# Mutating a minibinder against a MarR family regulator

The target is a DNA-binding MarR family transcriptional regulator.

Target sequence: MTSMPPEERIGSHVKRAEQALLAAKNAALKPAAVTVPQYAALLWLSEKPGISAAALARLCGVTPPTMNTVLKNLQERALIERTPHEWHRNVLETRLTEEGRAAMELADAGAVRVERALAAAFSTQERDQLISLLGRCAEVLDAQR

Starting binder: GEEEFRQKIEALLATIERLIAEGEALNRSGMGRLEFEALKKILRRLREALKGANGEELKKIYKTAKLFYRFAKEFKKIAREDLEARRRNGLPT

All structures and binding changes here are computational predictions, unconfirmed by measurement.

## 1. K63P

Modelling K63P suggests poorer binding than the starting design, which remains the incumbent, or best design so far. K63, in binder helix 3, only grazes target A78 and E99, yet the mutant has no reliable bound pose. Proline lacks a backbone amide hydrogen and probably disrupts the helix.

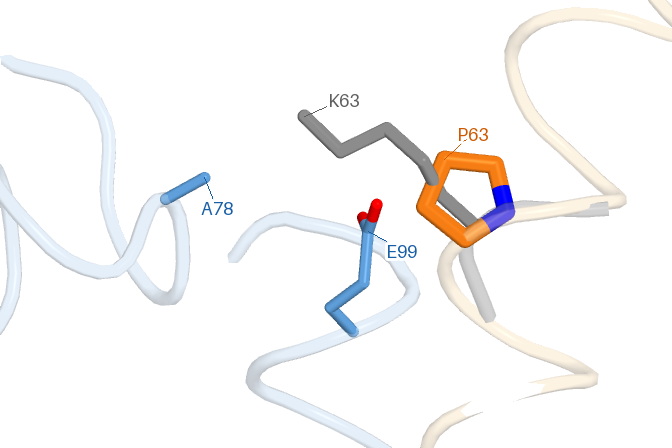
K63P overlaid on the incumbent's pose near target A78 and E99, with the old side chain gray, the new one orange and target residues blue. In every panel, a dashed line is a polar contact in that particular model; some don't hold up in repeat predictions, and the text doesn't count them.

## 2. E35W and K60Y

Against the target, the E35W/K60Y form is predicted to perform far worse than the incumbent. E35, in binder helix 2, lies against target A109 and G110 and forms a salt bridge with R113, while binder K60 in helix 3 just reaches target E99. The mutant cannot be placed with confidence, and the effects of its mutations cannot be separated here.

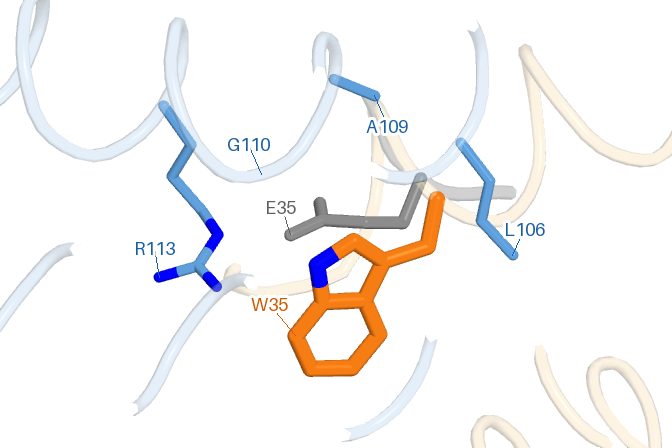
E35W overlaid on the incumbent's pose beside target L106, A109, G110 and R113.

## 3. F71A and F75Q

The binder is changed by F71A and F75Q. What follows is a large predicted gain in binding, making this the new incumbent. Both helix 3 phenylalanines contact target P31 and L106, with F71 also reaching A32 and A103. In the mutant, A71 rests on target P31 and Q75 skims it.

Binder L34, E35 and E74 gain contacts with target A109, L106 and K30, respectively. Removing bulky rings may let the helices settle more closely, though neither mutation can take sole credit.

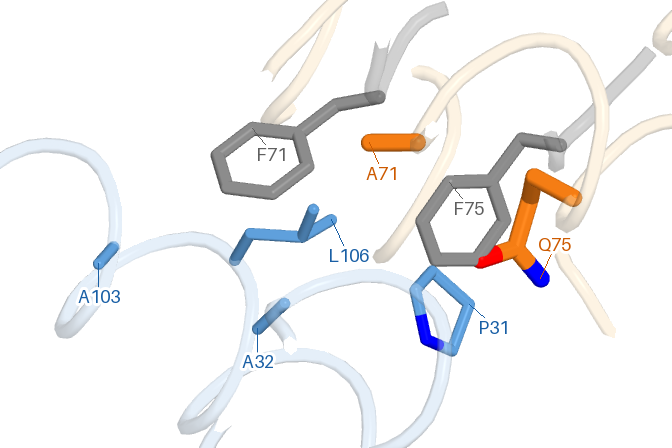
F71A and F75Q with target P31, A32, A103 and L106.

## 4. K60N and Q75K

The K60N/Q75K mutant is predicted to engage the target far less strongly than the incumbent. Binder position 60 keeps its marginal contact with target E99. The new K75 leans on target P31 but brings positive charge near R113. Binder E74 loses its salt bridge to target K30, and binder I78 leaves P31. Repulsion may shift helix 3, although K60N could also contribute.

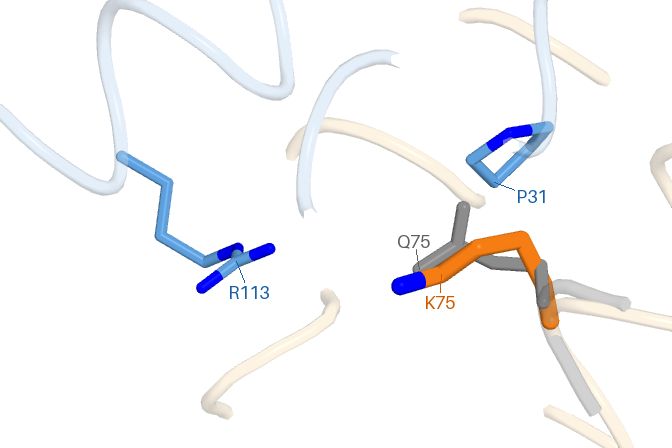
Q75K with target P31 and R113.

## 5. K63R

The K63R mutant is built from the incumbent. It is predicted to be the stronger binder and is carried forward. Where K63 only brushes target A78, R63 forms a salt bridge with target E99. The charge is unchanged, so arginine's longer reach and broad guanidinium group probably make the difference.

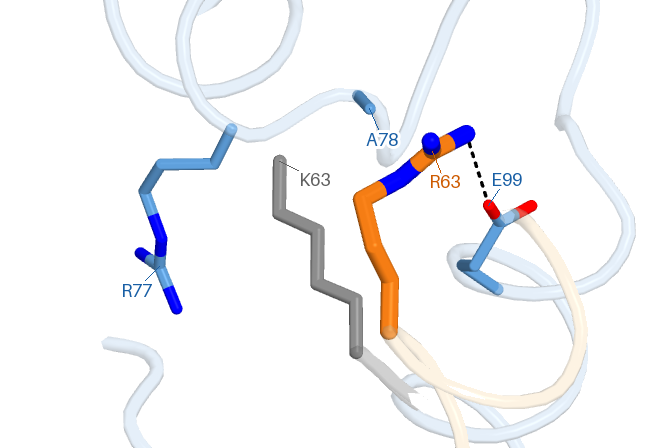
K63R with target R77, A78 and E99.

## 6. E35W

Modelling E35W alone suggests much poorer binding than the incumbent. Binder E35 fits against target L106, A109 and G110 and pairs with R113, whereas tryptophan yields no dependable pose. The mutation removes a complementary charge, and its large ring probably crowds the target helix.

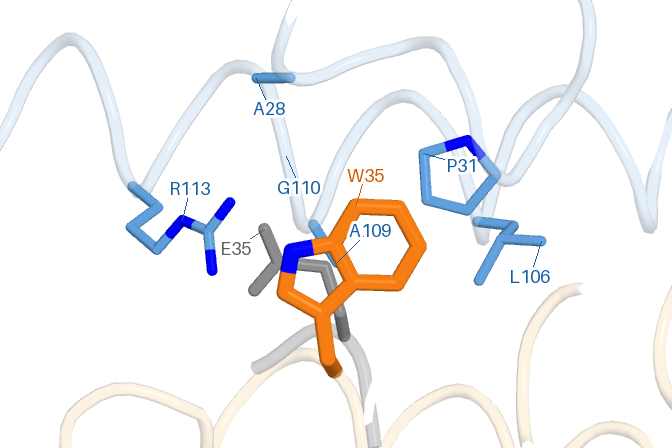
E35W with target A28, P31, L106, A109, G110 and R113.

## 7. A71T

Against the target, the A71T form is expected to perform far worse than the incumbent. Threonine keeps alanine's contact with target P31, hydrogen-bonds to its backbone and reaches L106, while binder L67 gains target A103. On helix 2, however, binder L34 loses target A109, and binder E35 and A38 lose target L106. The branched side chain may unsettle how the helices sit, outweighing the local gains.

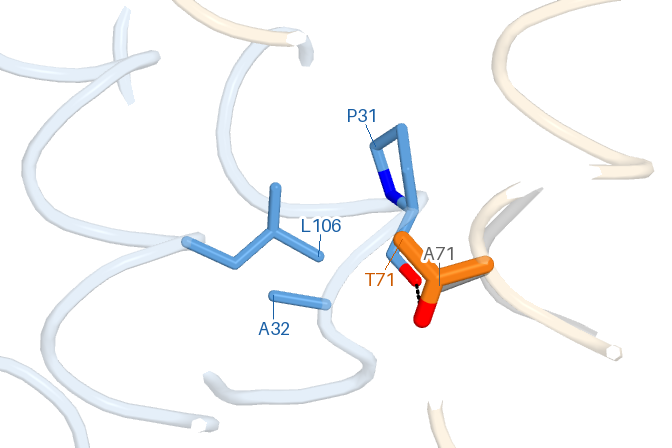
A71T with target P31, A32 and L106.

## 8. R45W and T64H

The binder is changed by R45W and T64H. What follows is a severe predicted impairment, so the incumbent stays. R45, in binder helix 2, forms salt bridges with target E98 and E105, while binder T64 in helix 3 lightly meets target E99. No convincing complex emerges for the mutant. Lost charge pairing is a likely cause, but T64H may share the blame.

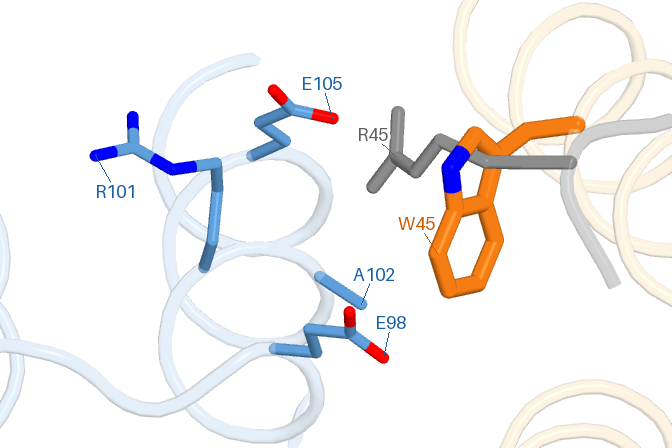
R45W with target E98, R101, A102 and E105.

## 9. L39W and R45H

The L39W/R45H mutant is computed to engage the target much less strongly than the incumbent, and its pose is uncertain. Binder L39 in helix 2 sits against target L106, where tryptophan may be too large. Histidine is shorter than arginine and mostly neutral, making it a doubtful partner for target E98 and E105. Either mutation could be responsible.

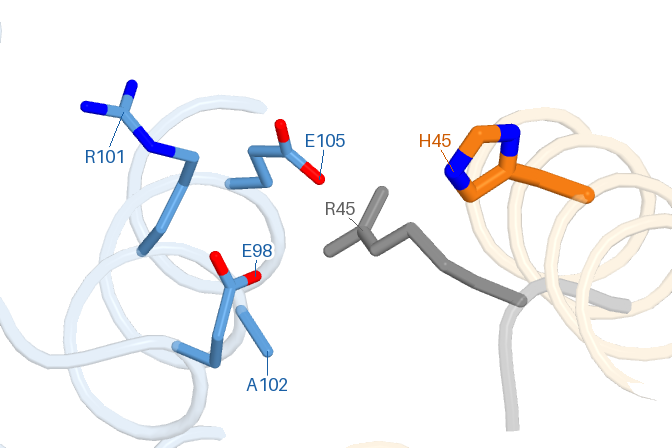
R45H with target E98, R101, A102 and E105.

## 10. E35Y and A38L

Built from the incumbent, the E35Y/A38L mutant is predicted to be by far the weaker binder. Both original helix 2 residues contact target L106, and E35 also pairs with target R113. The mutant finds no trustworthy placement, perhaps because it enlarges side chains on successive turns while removing a useful charge.

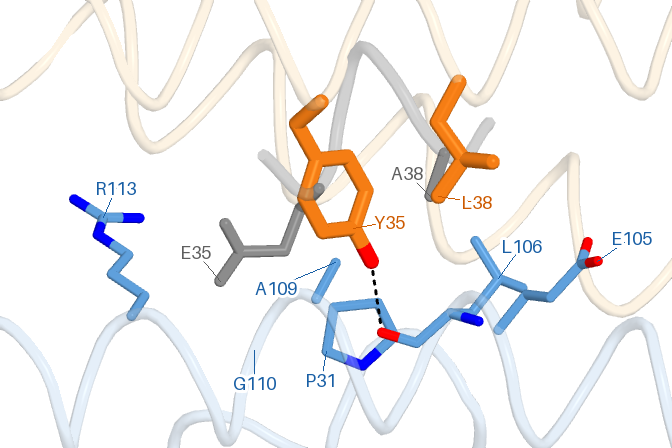
E35Y and A38L with target P31, E105, L106, A109, G110 and R113.

## 11. L34R

Modelling L34R suggests poorer binding than the incumbent. L34, in binder helix 2, nestles among target A109, V112, R113 and R116. Arginine keeps all but the R113 contact, yet places its positive charge beside R116. That repulsion probably outweighs a new hydrogen bond from the backbone of binder M31 to target R113.

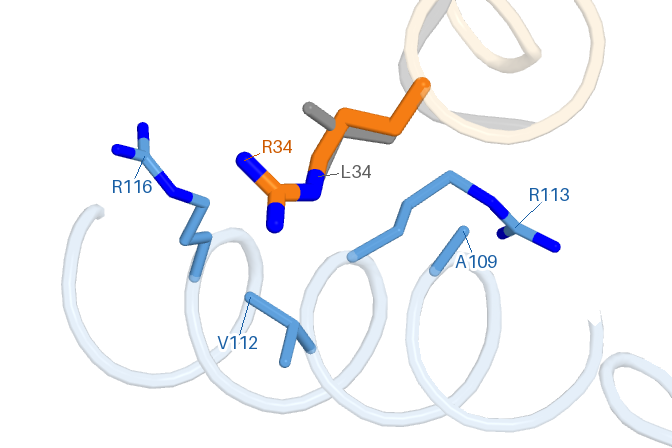
L34R with target A109, V112, R113 and R116.

## 12. F68L

Against the target, the F68L form is predicted to perform better than the incumbent, and replaces it. F68, in binder helix 3, contacts target A102 and L106; leucine keeps only L106. Binder I42 and A71 now also reach L106, and binder R63 lies against target E99. Meanwhile, binder E35 and A38 leave L106, and binder L34 leaves target A109. The smaller hydrophobic residue may permit a better fit, though this exchange of contacts does not clearly explain the gain.

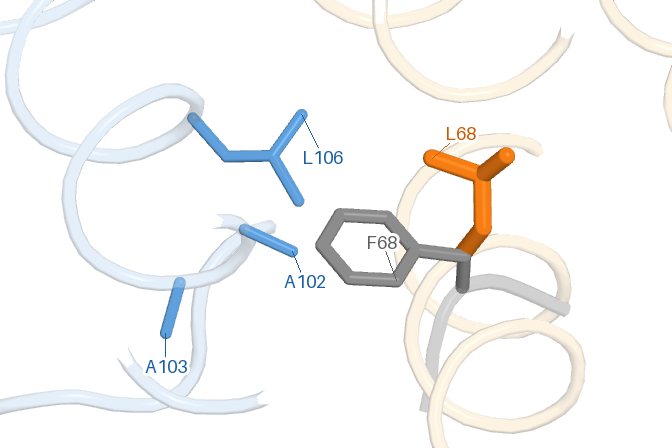
F68L with target A102, A103 and L106.

## 13. L67R

The binder is changed by L67R. Little net effect on binding is predicted, and the incumbent stays. L67, in binder helix 3, makes only glancing contacts. Arginine lies against target L79 and A103, forms a salt bridge with E99 and hydrogen-bonds to the backbone of A32. It also approaches target R77, and that repulsion, with the cost of shedding water, may cancel the gains.

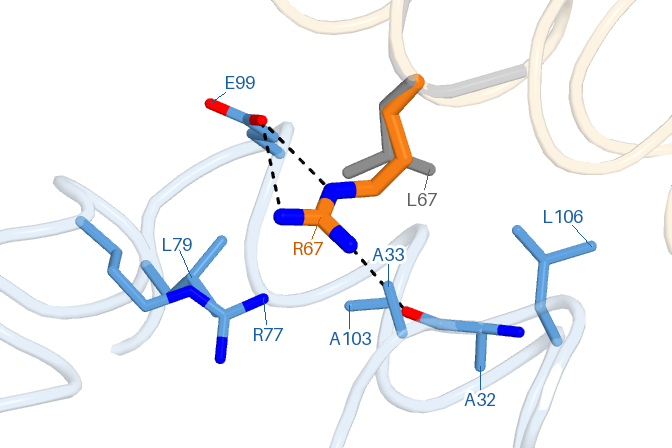
L67R with target A32, R77, L79, E99 and A103.

## 14. E35Y

The E35Y mutant is predicted to engage the target less strongly than the incumbent. Tyrosine keeps contact with target A109 and G110, reaches P31 and hydrogen-bonds to the backbone of A28. However, the salt bridge to target R113 disappears, and binder L34, L68 and A71 lose target R116, L106 and P31, respectively. As with tryptophan, an aromatic ring seems a poor substitute for the charge.

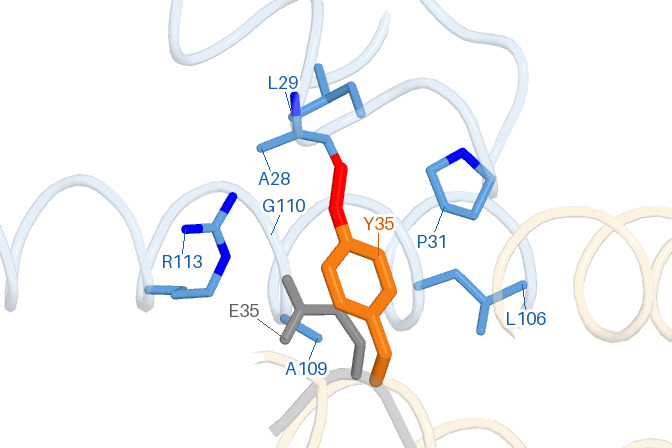
E35Y with target A28, P31, A109, G110 and R113.

## 15. R45I

The R45I mutant is built from the incumbent and is expected to be the weaker binder. Binder R45 runs alongside target R101, despite their shared charge, and bridges E98 and E105. Isoleucine makes no lasting target contact. This single mutation supports the idea that the position needs both length and positive charge.

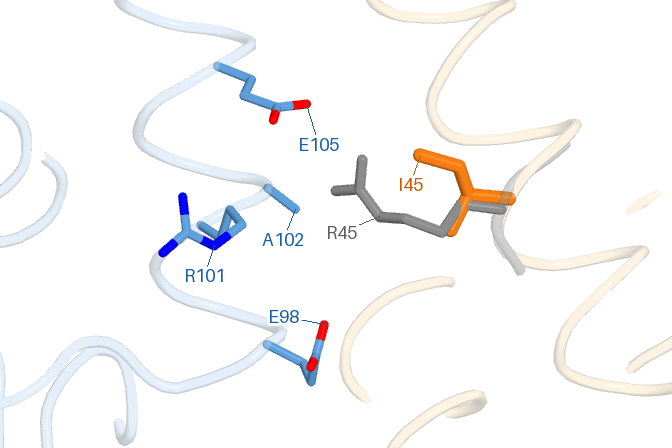
R45I with target E98, R101, A102 and E105.

## 16. I42E

Modelling I42E suggests far poorer binding than the incumbent. I42, in binder helix 2, covers target A102 and L106, and the mutant has no well-defined pose. Glutamate would bring a charge onto this nonpolar patch, near the target's acidic E98 and E105, so both burial and repulsion probably count against it.

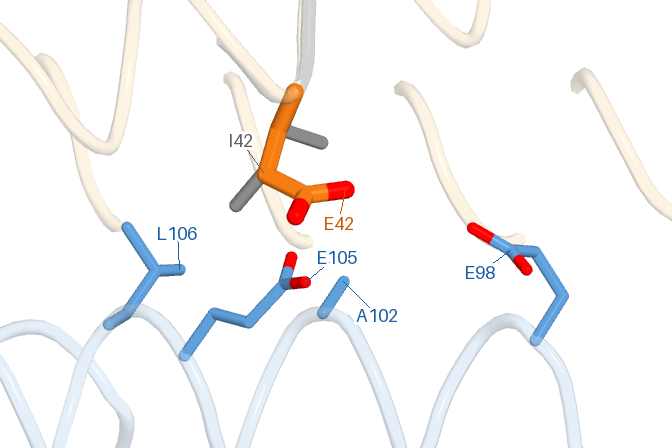
I42E overlaid on the incumbent's pose near target E98, A102, E105 and L106.

## 17. L34W and A71H

Against the target, the L34W/A71H form is computed to perform worse than the incumbent. Binder W34 retains target R113 and R116 but loses V112. Binder H71 adds target A32 and a hydrogen bond to the P31 backbone, while binder E74 no longer rests against target K30. As with A71T, the extra bond accompanies a poorer result, though either enlargement could be the cause here.

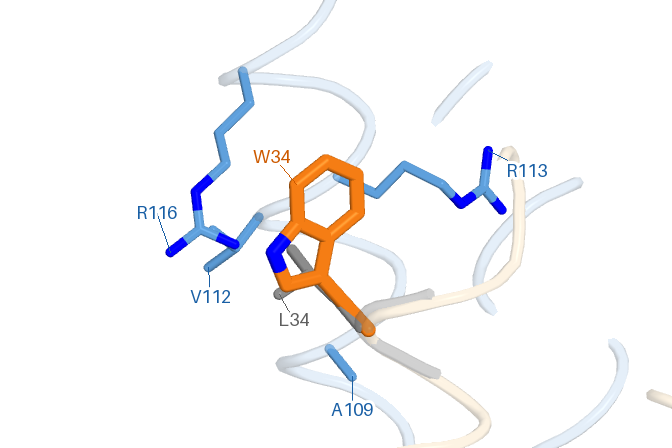
L34W with target A109, V112, R113 and R116.

## 18. R28E

The binder is changed by R28E. Predicted binding stays about the same, so the mutation is not kept. Position 28 lies in a binder loop, and neither residue holds a contact with the target, which probably explains why even a charge reversal matters little.

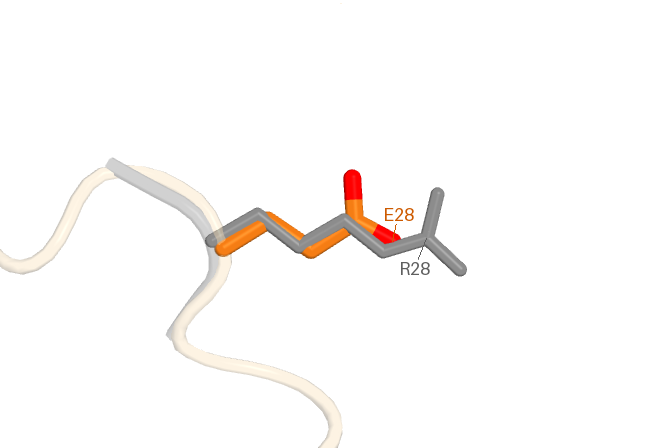
R28E, with no target residue near enough to draw.

## 19. L34M

The L34M mutant is predicted to engage the target about as strongly as the incumbent, which is retained. Like leucine, methionine contacts target V112, R113 and R116. Elsewhere, binder L67 gains target A103 and binder R45 loses its links to target E98 and R101. A flexible nonpolar side chain of similar size appears to do the same job.

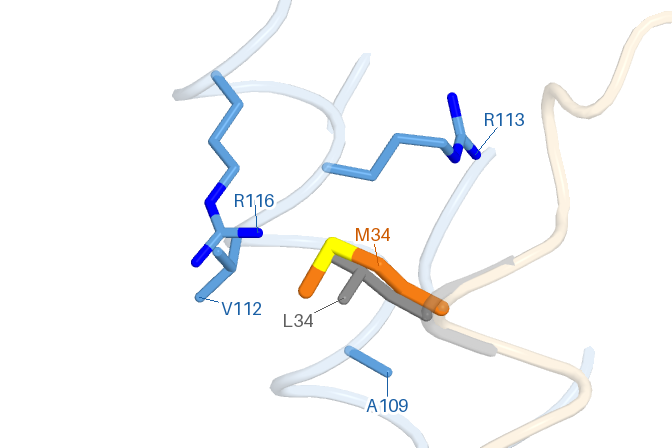
L34M with target A109, V112, R113 and R116.

## The final design and what the target favors

The best design carries K63R, F68L, F71A and F75Q. It is predicted to bind far better than the start, with a confidently modelled interface.

Final binder: GEEEFRQKIEALLATIERLIAEGEALNRSGMGRLEFEALKKILRRLREALKGANGEELKKIYRTAKLLYRAAKEQKKIAREDLEARRRNGLPT

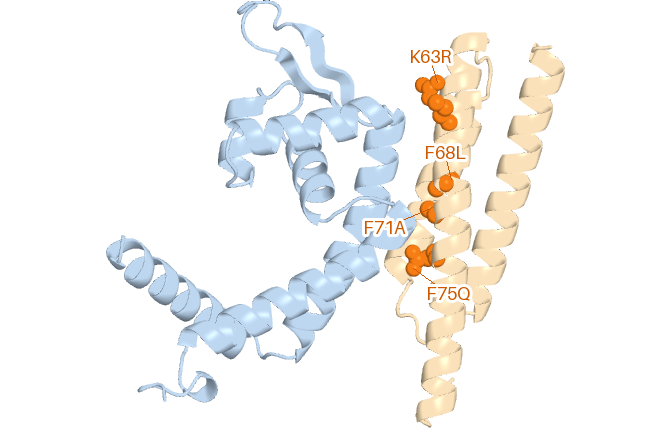
The final complex, with the target pale blue, the binder pale orange and side chains that differ from the start as orange spheres.

The predictions favor a modestly sized nonpolar core on binder helices 2 and 3. Binder L39, I42, L68 and A71 gather around target L106, while binder A71, E74 and I78 meet target P31. Leucine does better than phenylalanine at binder position 68, and alanine better than threonine at 71. Binder position 34 suits leucine or methionine, set against target V112, R113 and R116.

Around this core, they favor complementary charges: binder E35 for target R113, binder R45 for target E98 and E105, binder R63 for target E99, and binder E74 for target K30.

On the binder, the predictions argue against proline at 63, aromatic rings at 35, a negative charge at 42, a positive charge at 34 and loss of arginine at 45. They also caution against adding bulk just to gain a hydrogen bond, since a local gain can come with losses across the interface.